# Fitting a helical minibinder to a head-tail adaptor protein

How do you grip a surface where greasy side chains, exposed backbone and charges of both signs lie close together? Water already serves the polar groups well, so a binder that covers them has to offer something in exchange. That is our problem on the head-tail adaptor protein from Erythrobacteraceae. Every structure and change in binding we discuss is a computed prediction, not a measurement.

Here is the target: MDGAAARDRKIVFRSNEPTESPTGEMVPDPGEPFATAMASVNYGKASERRQAGADSAEATATARVLSTEKTRAINADHIAELDEATWNVAGNVPWGRRHRDITLVRRA

And here is our starting minibinder, 92 residues long: MSVDELLREDAEEIIEAAEKALGIKYPKEKLDKDEVLQIIEVELFYLEKNGFDTDDLLENLYDAVEGKENITLEEFREIIRKNVEKFLKSQQ

Each round makes substitutions in the current lead, meaning the best binder so far, and is judged against it.

## Round 1: A21Y+D34Q+D63N

Looking at A21Y+D34Q+D63N, the predicted verdict is strongly unfavorable. In the starting binder, A21 grazes target K10 and M38, D34 hydrogen-bonds to the backbone of target E69, and D63 forms salt bridges with target R97 and R98. The variant cannot be placed reliably. Turning acids into neutral amides may weaken those polar links, though the bulky tyrosine could also be responsible.

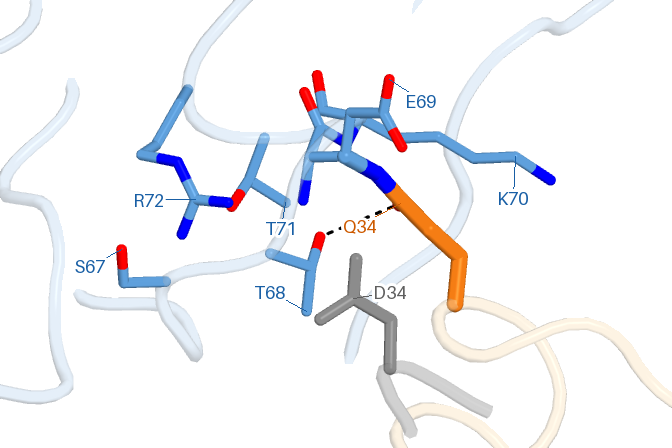
D34Q beside target T68, E69 and K70, with the old side chain gray, the new one orange and target residues blue. Here and below, any dashes link polar atoms that lie close in one sampled model; the description keeps to bonds found in a majority of the models.

## Round 2: Q38H+D63Y

Carrying Q38H+D63Y, the binder is expected to attach far less firmly. Its Q38 had hydrogen-bonded to the backbone of target T36, and D63 had paired with the target arginines. We have no trustworthy new structure, but tyrosine cannot supply aspartate's charge, which is one plausible cost.

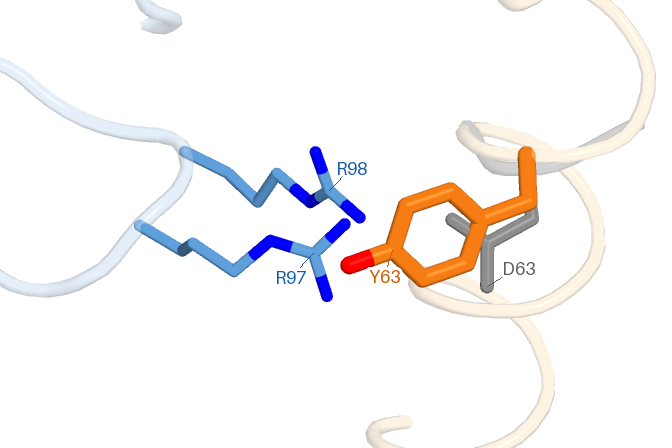
D63Y near target R97 and R98, with the variant laid onto the earlier design's pose.

## Round 3: Q38E+E59D

As for Q38E+E59D, the binder ends up with better predicted binding, and this becomes the current lead. On helix 3, position 38 trades its hydrogen bond to target T36 for a salt bridge with target K70. On helix 4, the shorter D59 still pairs with target R97 and R98.

Nearby, binder D34 gains a hydrogen bond to the backbone of target K70, and binder L37 settles against target L66. Better charge pairing may draw this region together, although we cannot separate the two substitutions.

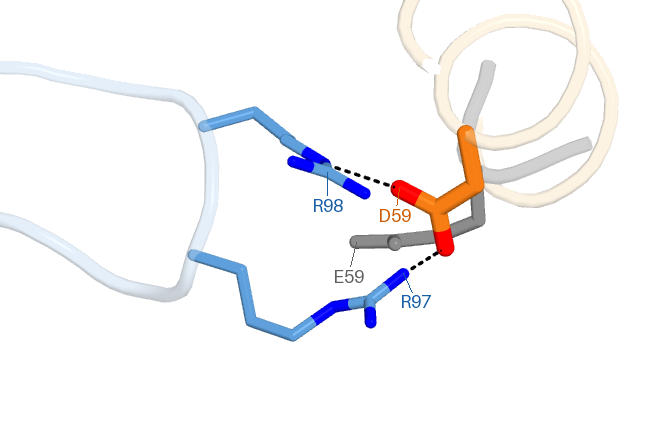
E59D with target R97 and R98.

## Round 4: A17V+A21F+E41G

With A17V+A21F+E41G, the modelled association seems to hold, and the current lead stays. Binder position 17 makes no lasting contact either way, while F21 now rests on target K10 and M38. Glycine gives up E41's packing and hydrogen bonds to the backbone at target M38 and L66, and binder L37 also leaves target L66. Perhaps gains and losses cancel.

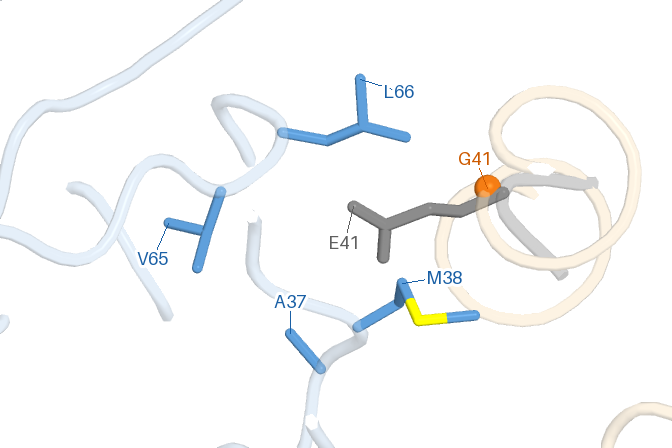
E41G beside target A37, M38, V65 and L66.

## Round 5: L22N+L58I

For L22N+L58I, predicted affinity declines steeply from the current lead. There, binder L22 lies across target T36, A37 and M38, and binder L58 against target L66 and R98. No dependable pose emerges for the variant. Asparagine may be too polar for the first patch, and isoleucine, which branches closer to the backbone, may fit the second poorly.

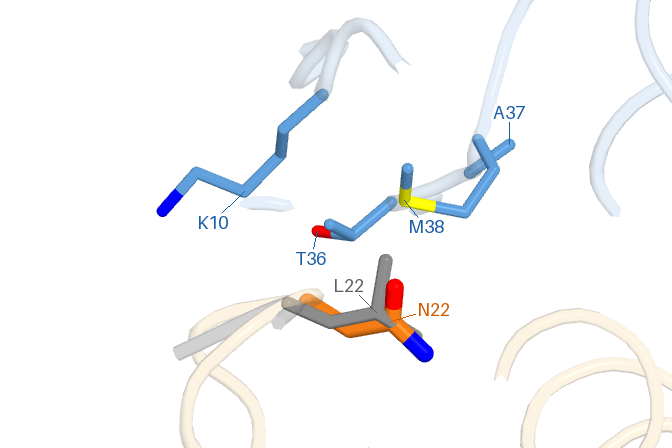
L22N near target K10, T36, A37 and M38, with the variant laid onto the earlier design's pose.

## Round 6: D34E+L37M+D59Q

The D34E+L37M+D59Q variant is computed to associate far less readily than the current lead. Binder D34 had nestled against target T68, E69 and K70, with binder L37 covering target L66 and T68. The new arrangement is uncertain. A longer acid might overshoot the backbone that D34 bonds to, and glutamine at 59 cannot keep the salt bridges to the target arginines.

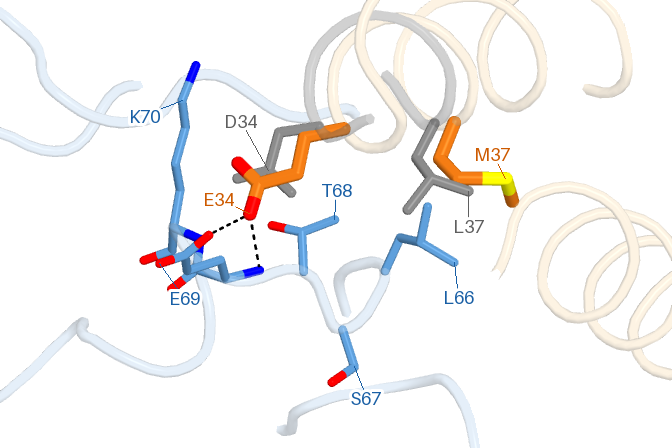
D34E+L37M along target residues L66 through K70.

## Round 7: E9L+A21V+V36A

Looking at E9L+A21V+V36A, the computed verdict is favorable, and all three go forward. Where alanine only brushed the target, V21 on helix 2 packs against target M38, a natural pairing of nonpolar groups. Binder positions 9 and 36 have no steady contact before or after, so the contacts cannot tell us what they contribute.

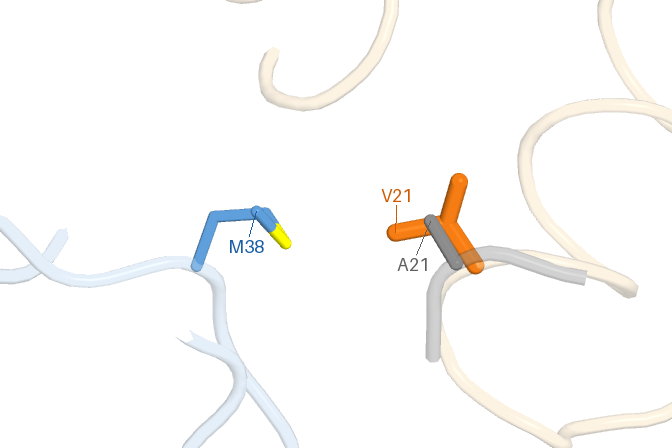
A21V next to target M38.

## Round 8: G23W+D63W+E66D

Carrying G23W+D63W+E66D, the binder is predicted to attach much less firmly. In the current lead, G23 skims target K10, E66 skims target R98, and D63 forms a salt bridge with that same arginine. Without a credible pose, we can only suspect the lost charge at 63, or the strain of replacing a loop glycine with tryptophan.

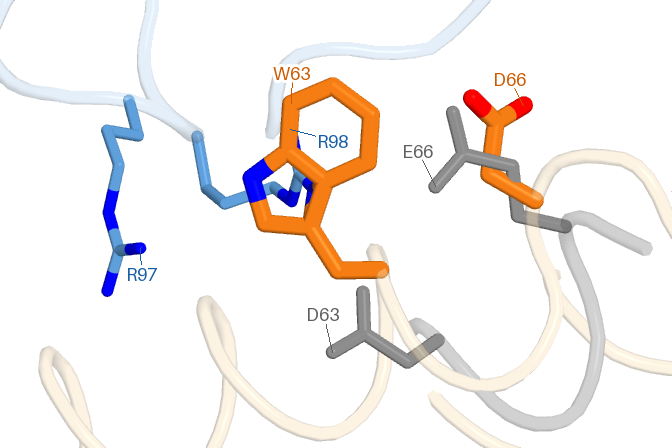
D63W+E66D beside target R97 and R98.

## Round 9: L22F+D34E+E38K

As for L22F+D34E+E38K, predicted binding ends up far worse, with no settled placement. Binder L22 had fitted against target T36 and M38, D34 had held the backbone of target E69 and K70, and E38 had paired with that lysine's charge. A lysine facing a lysine probably repels, and the two larger side chains may add crowding.

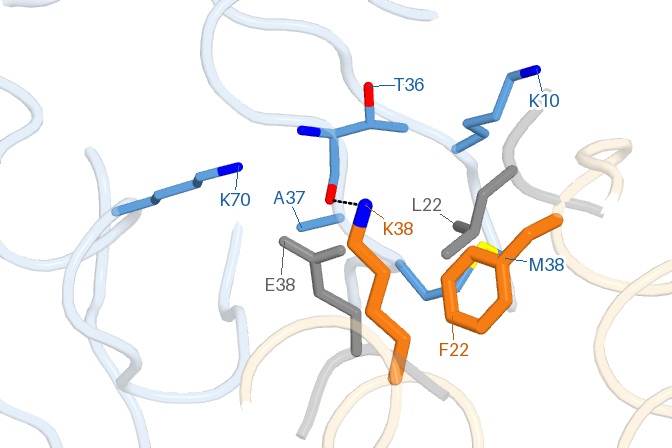
L22F+E38K with target K10, T36, M38 and K70.

## Round 10: E38Q+E41G

With E38Q+E41G, the modelled association seems to deteriorate. Binder Q38 returns to the backbone of target T36, giving up the bridge to target K70. G41 loses the glutamate's hold on target M38, and packing thins around target L66 and T68. Since E41G was part of a neutral result earlier, the lost salt bridge is the likelier cause, though it is not tested alone.

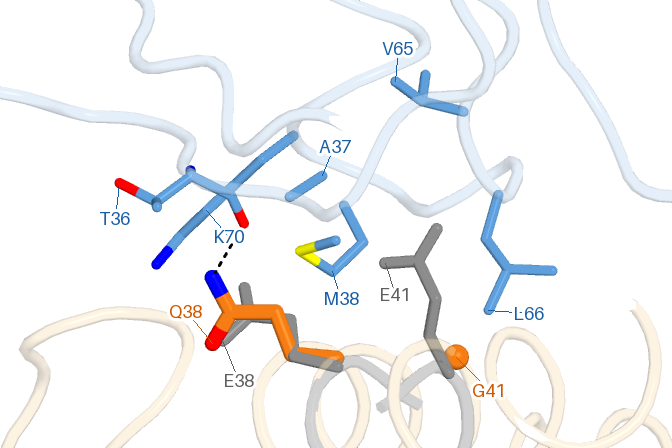
E38Q+E41G among target T36, M38, L66 and K70.

## Round 11: L37F+L58W+Y62H

For L37F+L58W+Y62H, expected affinity falls far below the current lead. All three original binder residues touch target L66, and Y62 also hydrogen-bonds to the backbone of target S67. The variant's position is unresolved. Large rings may overfill the space the leucines occupied, while histidine may fall short of tyrosine's reach.

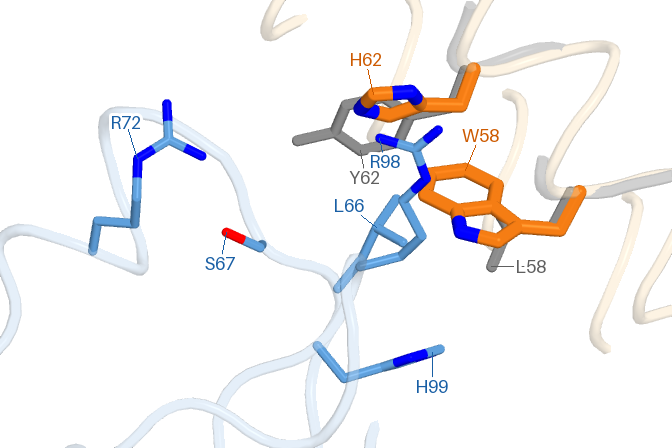
L58W+Y62H near target L66, S67 and R98, with the variant laid onto the earlier design's pose.

## Round 12: L37R+E38A+F45M

The L37R+E38A+F45M variant is predicted to associate much less readily, and finds no convincing pose. Binder L37 had covered target L66 and T68, and E38 had paired with target K70, while F45 made only glancing contact with target D8 and M38. Adding a positive charge and removing a negative one near the target's lysine plausibly spoils the match.

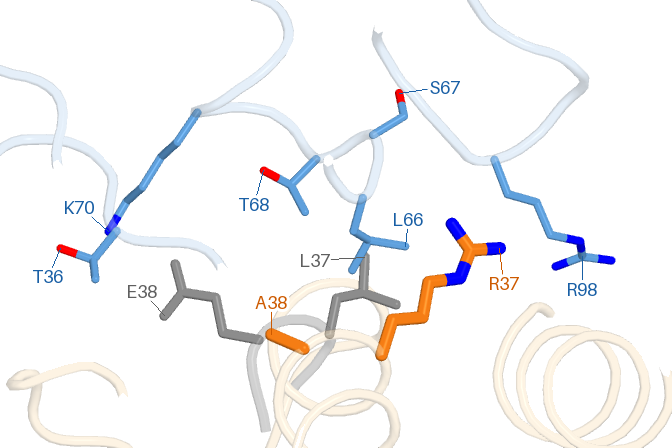
L37R+E38A with target L66, T68 and K70.

## Round 13: E38R+K49R

Looking at E38R+K49R, the predicted verdict is heavily unfavorable. Binder K49 scarcely reaches target D8, and arginine preserves its charge. At binder position 38, however, the charge facing target K70 is reversed. We lack a reliable structure, but repulsion would fit the earlier result with lysine here.

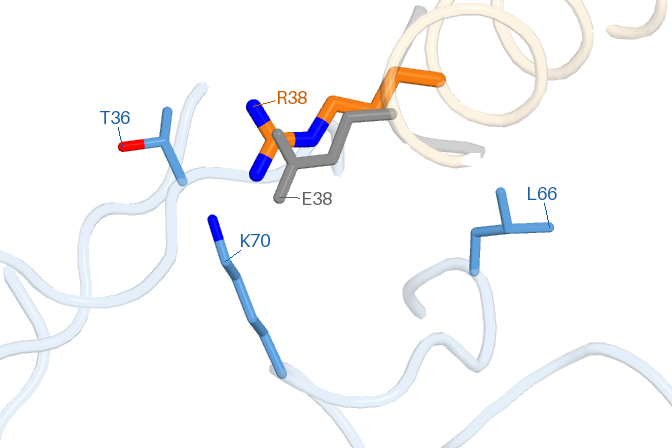
E38R beside target T36, L66 and K70.

## Round 14: D34F+Y62D

Carrying D34F+Y62D, the binder is expected to hold on far less firmly. Both original side chains hydrogen-bond to target backbone, D34 at E69 and K70, and Y62 at S67. The new geometry is unclear, but phenylalanine has no group to make such bonds, and aspartate is probably too short to replace the tyrosine or its packing.

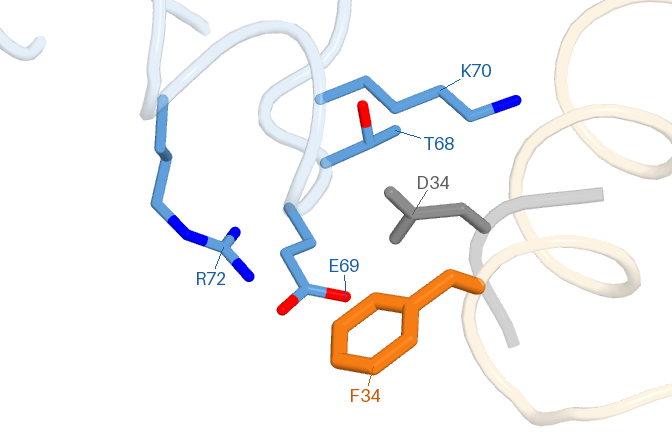
D34F near target T68, E69, K70 and R72.

## Round 15: I24V+E41G+F45Y

As for I24V+E41G+F45Y, the binder ends up binding better in the prediction, and all three enter the current lead. Y45 lies against target D8 and M38, which phenylalanine hardly reached. A ring with a polar tip may suit that half-charged, half-greasy spot.

Meanwhile, binder V24 eases away from target T36, G41 lets go of target M38, and packing on target L66 diminishes. Tyrosine is the visible gain, but the result belongs to the set.

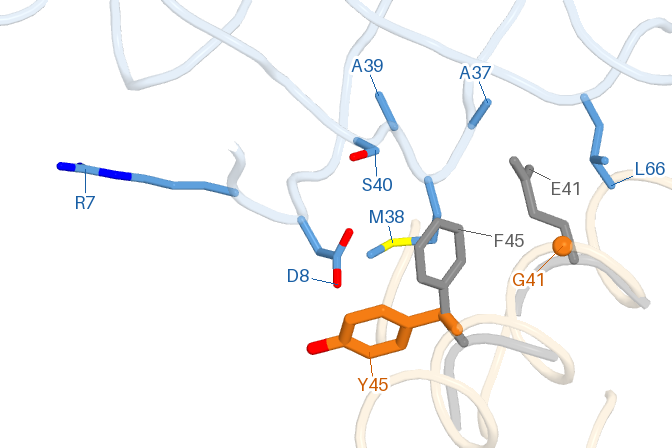
E41G+F45Y with target D8, M38 and L66.

## Round 16: L58F+E66F

With L58F+E66F, the computed association seems to deteriorate sharply, leaving no well-defined pose. Binder L58 had rested on target L66 and R98, whereas binder E66 had no persistent contact. Isoleucine, tryptophan and phenylalanine at 58 have now all accompanied large losses, suggesting that leucine's shape matters.

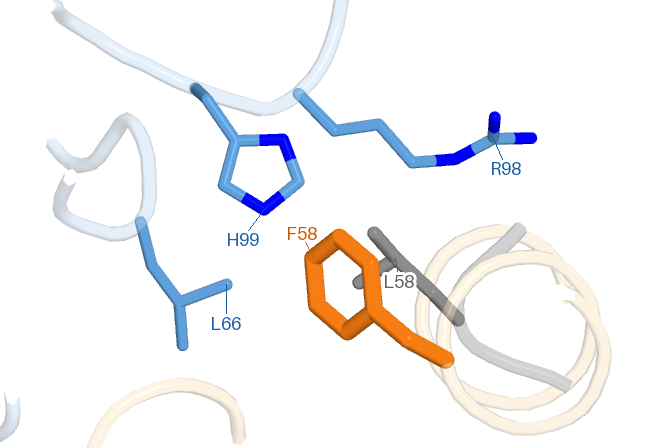
L58F beside target L66, R98 and H99.

## Round 17: K28R+E48R

For K28R+E48R, predicted affinity improves on the current lead, and we keep both. Binder E48 had no steady partner, but R48 forms a salt bridge with target D8, plausibly turning a repulsion into an attraction. Binder position 28 stays out of regular contact. Over on helix 4, L58 gains target H99, Y62 packs against target S67, and D63 regains its bridge to target R97.

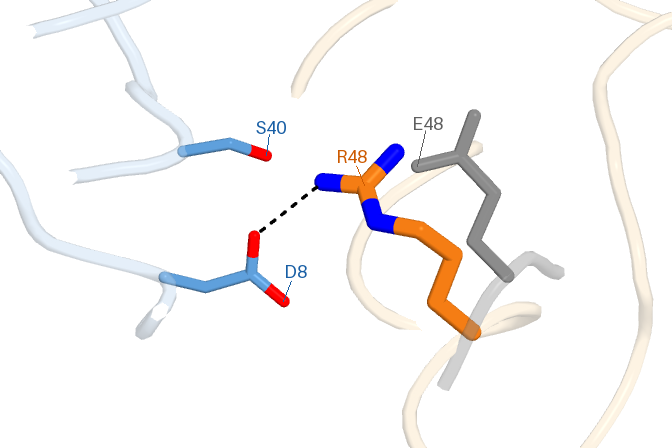
E48R with target D8 and S40.

## Round 18: L22M+D59F

The L22M+D59F variant is modelled as associating less readily than the current lead. Binder M22 keeps target T36 and A37 but loses target M38, and the backbone hydrogen bond to target K10 shifts to binder V21. F59 still leans on target R98 but cannot form a salt bridge. Either loss could explain the decline.

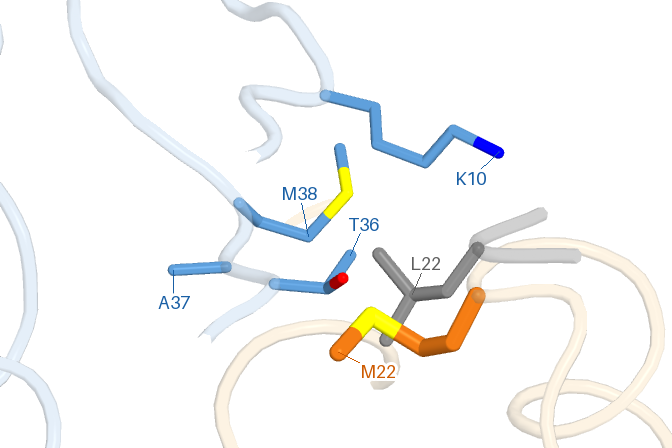
L22M beside target K10, T36, A37 and M38.

## What this target wants

The best design overall comes from round 17, and is predicted to bind far better than the start. It carries E9L+A21V+I24V+K28R+V36A+Q38E+E41G+F45Y+E48R+E59D.

Here is its sequence: MSVDELLRLDAEEIIEAAEKVLGVKYPREKLDKDEALEIIGVELYYLRKNGFDTDDLLDNLYDAVEGKENITLEEFREIIRKNVEKFLKSQQ

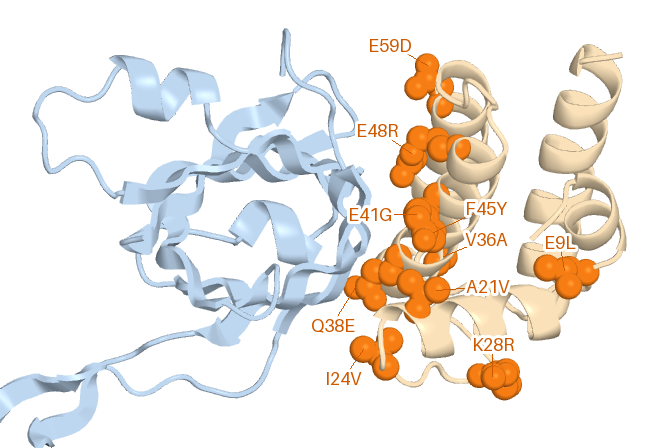
The whole final complex, with the target pale blue, the binder pale orange and side chains that differ from the start as orange spheres.

So what do we take away? Substitutions always came in groups, so our lessons about single positions are inferences. The predictions favor charges matched locally: an acid at binder position 38 for target K70, acids at 59 and 63 for the target's R97 and R98 patch, and arginine at 48 for target D8. They also favor side chains that reach target backbone, namely the binder's short D34 and long Y62.

For packing, they favor binder V21, L22 and Y45 around target M38, with binder L37 against target T68 and L58 against target L66. Binder position 41 can do without a side chain in suitable company. What they disfavor is a positive charge facing target K70, losing the acids opposite the target arginines, lengthening the binder's D34, and swapping its interface leucines for bulky rings or polar groups.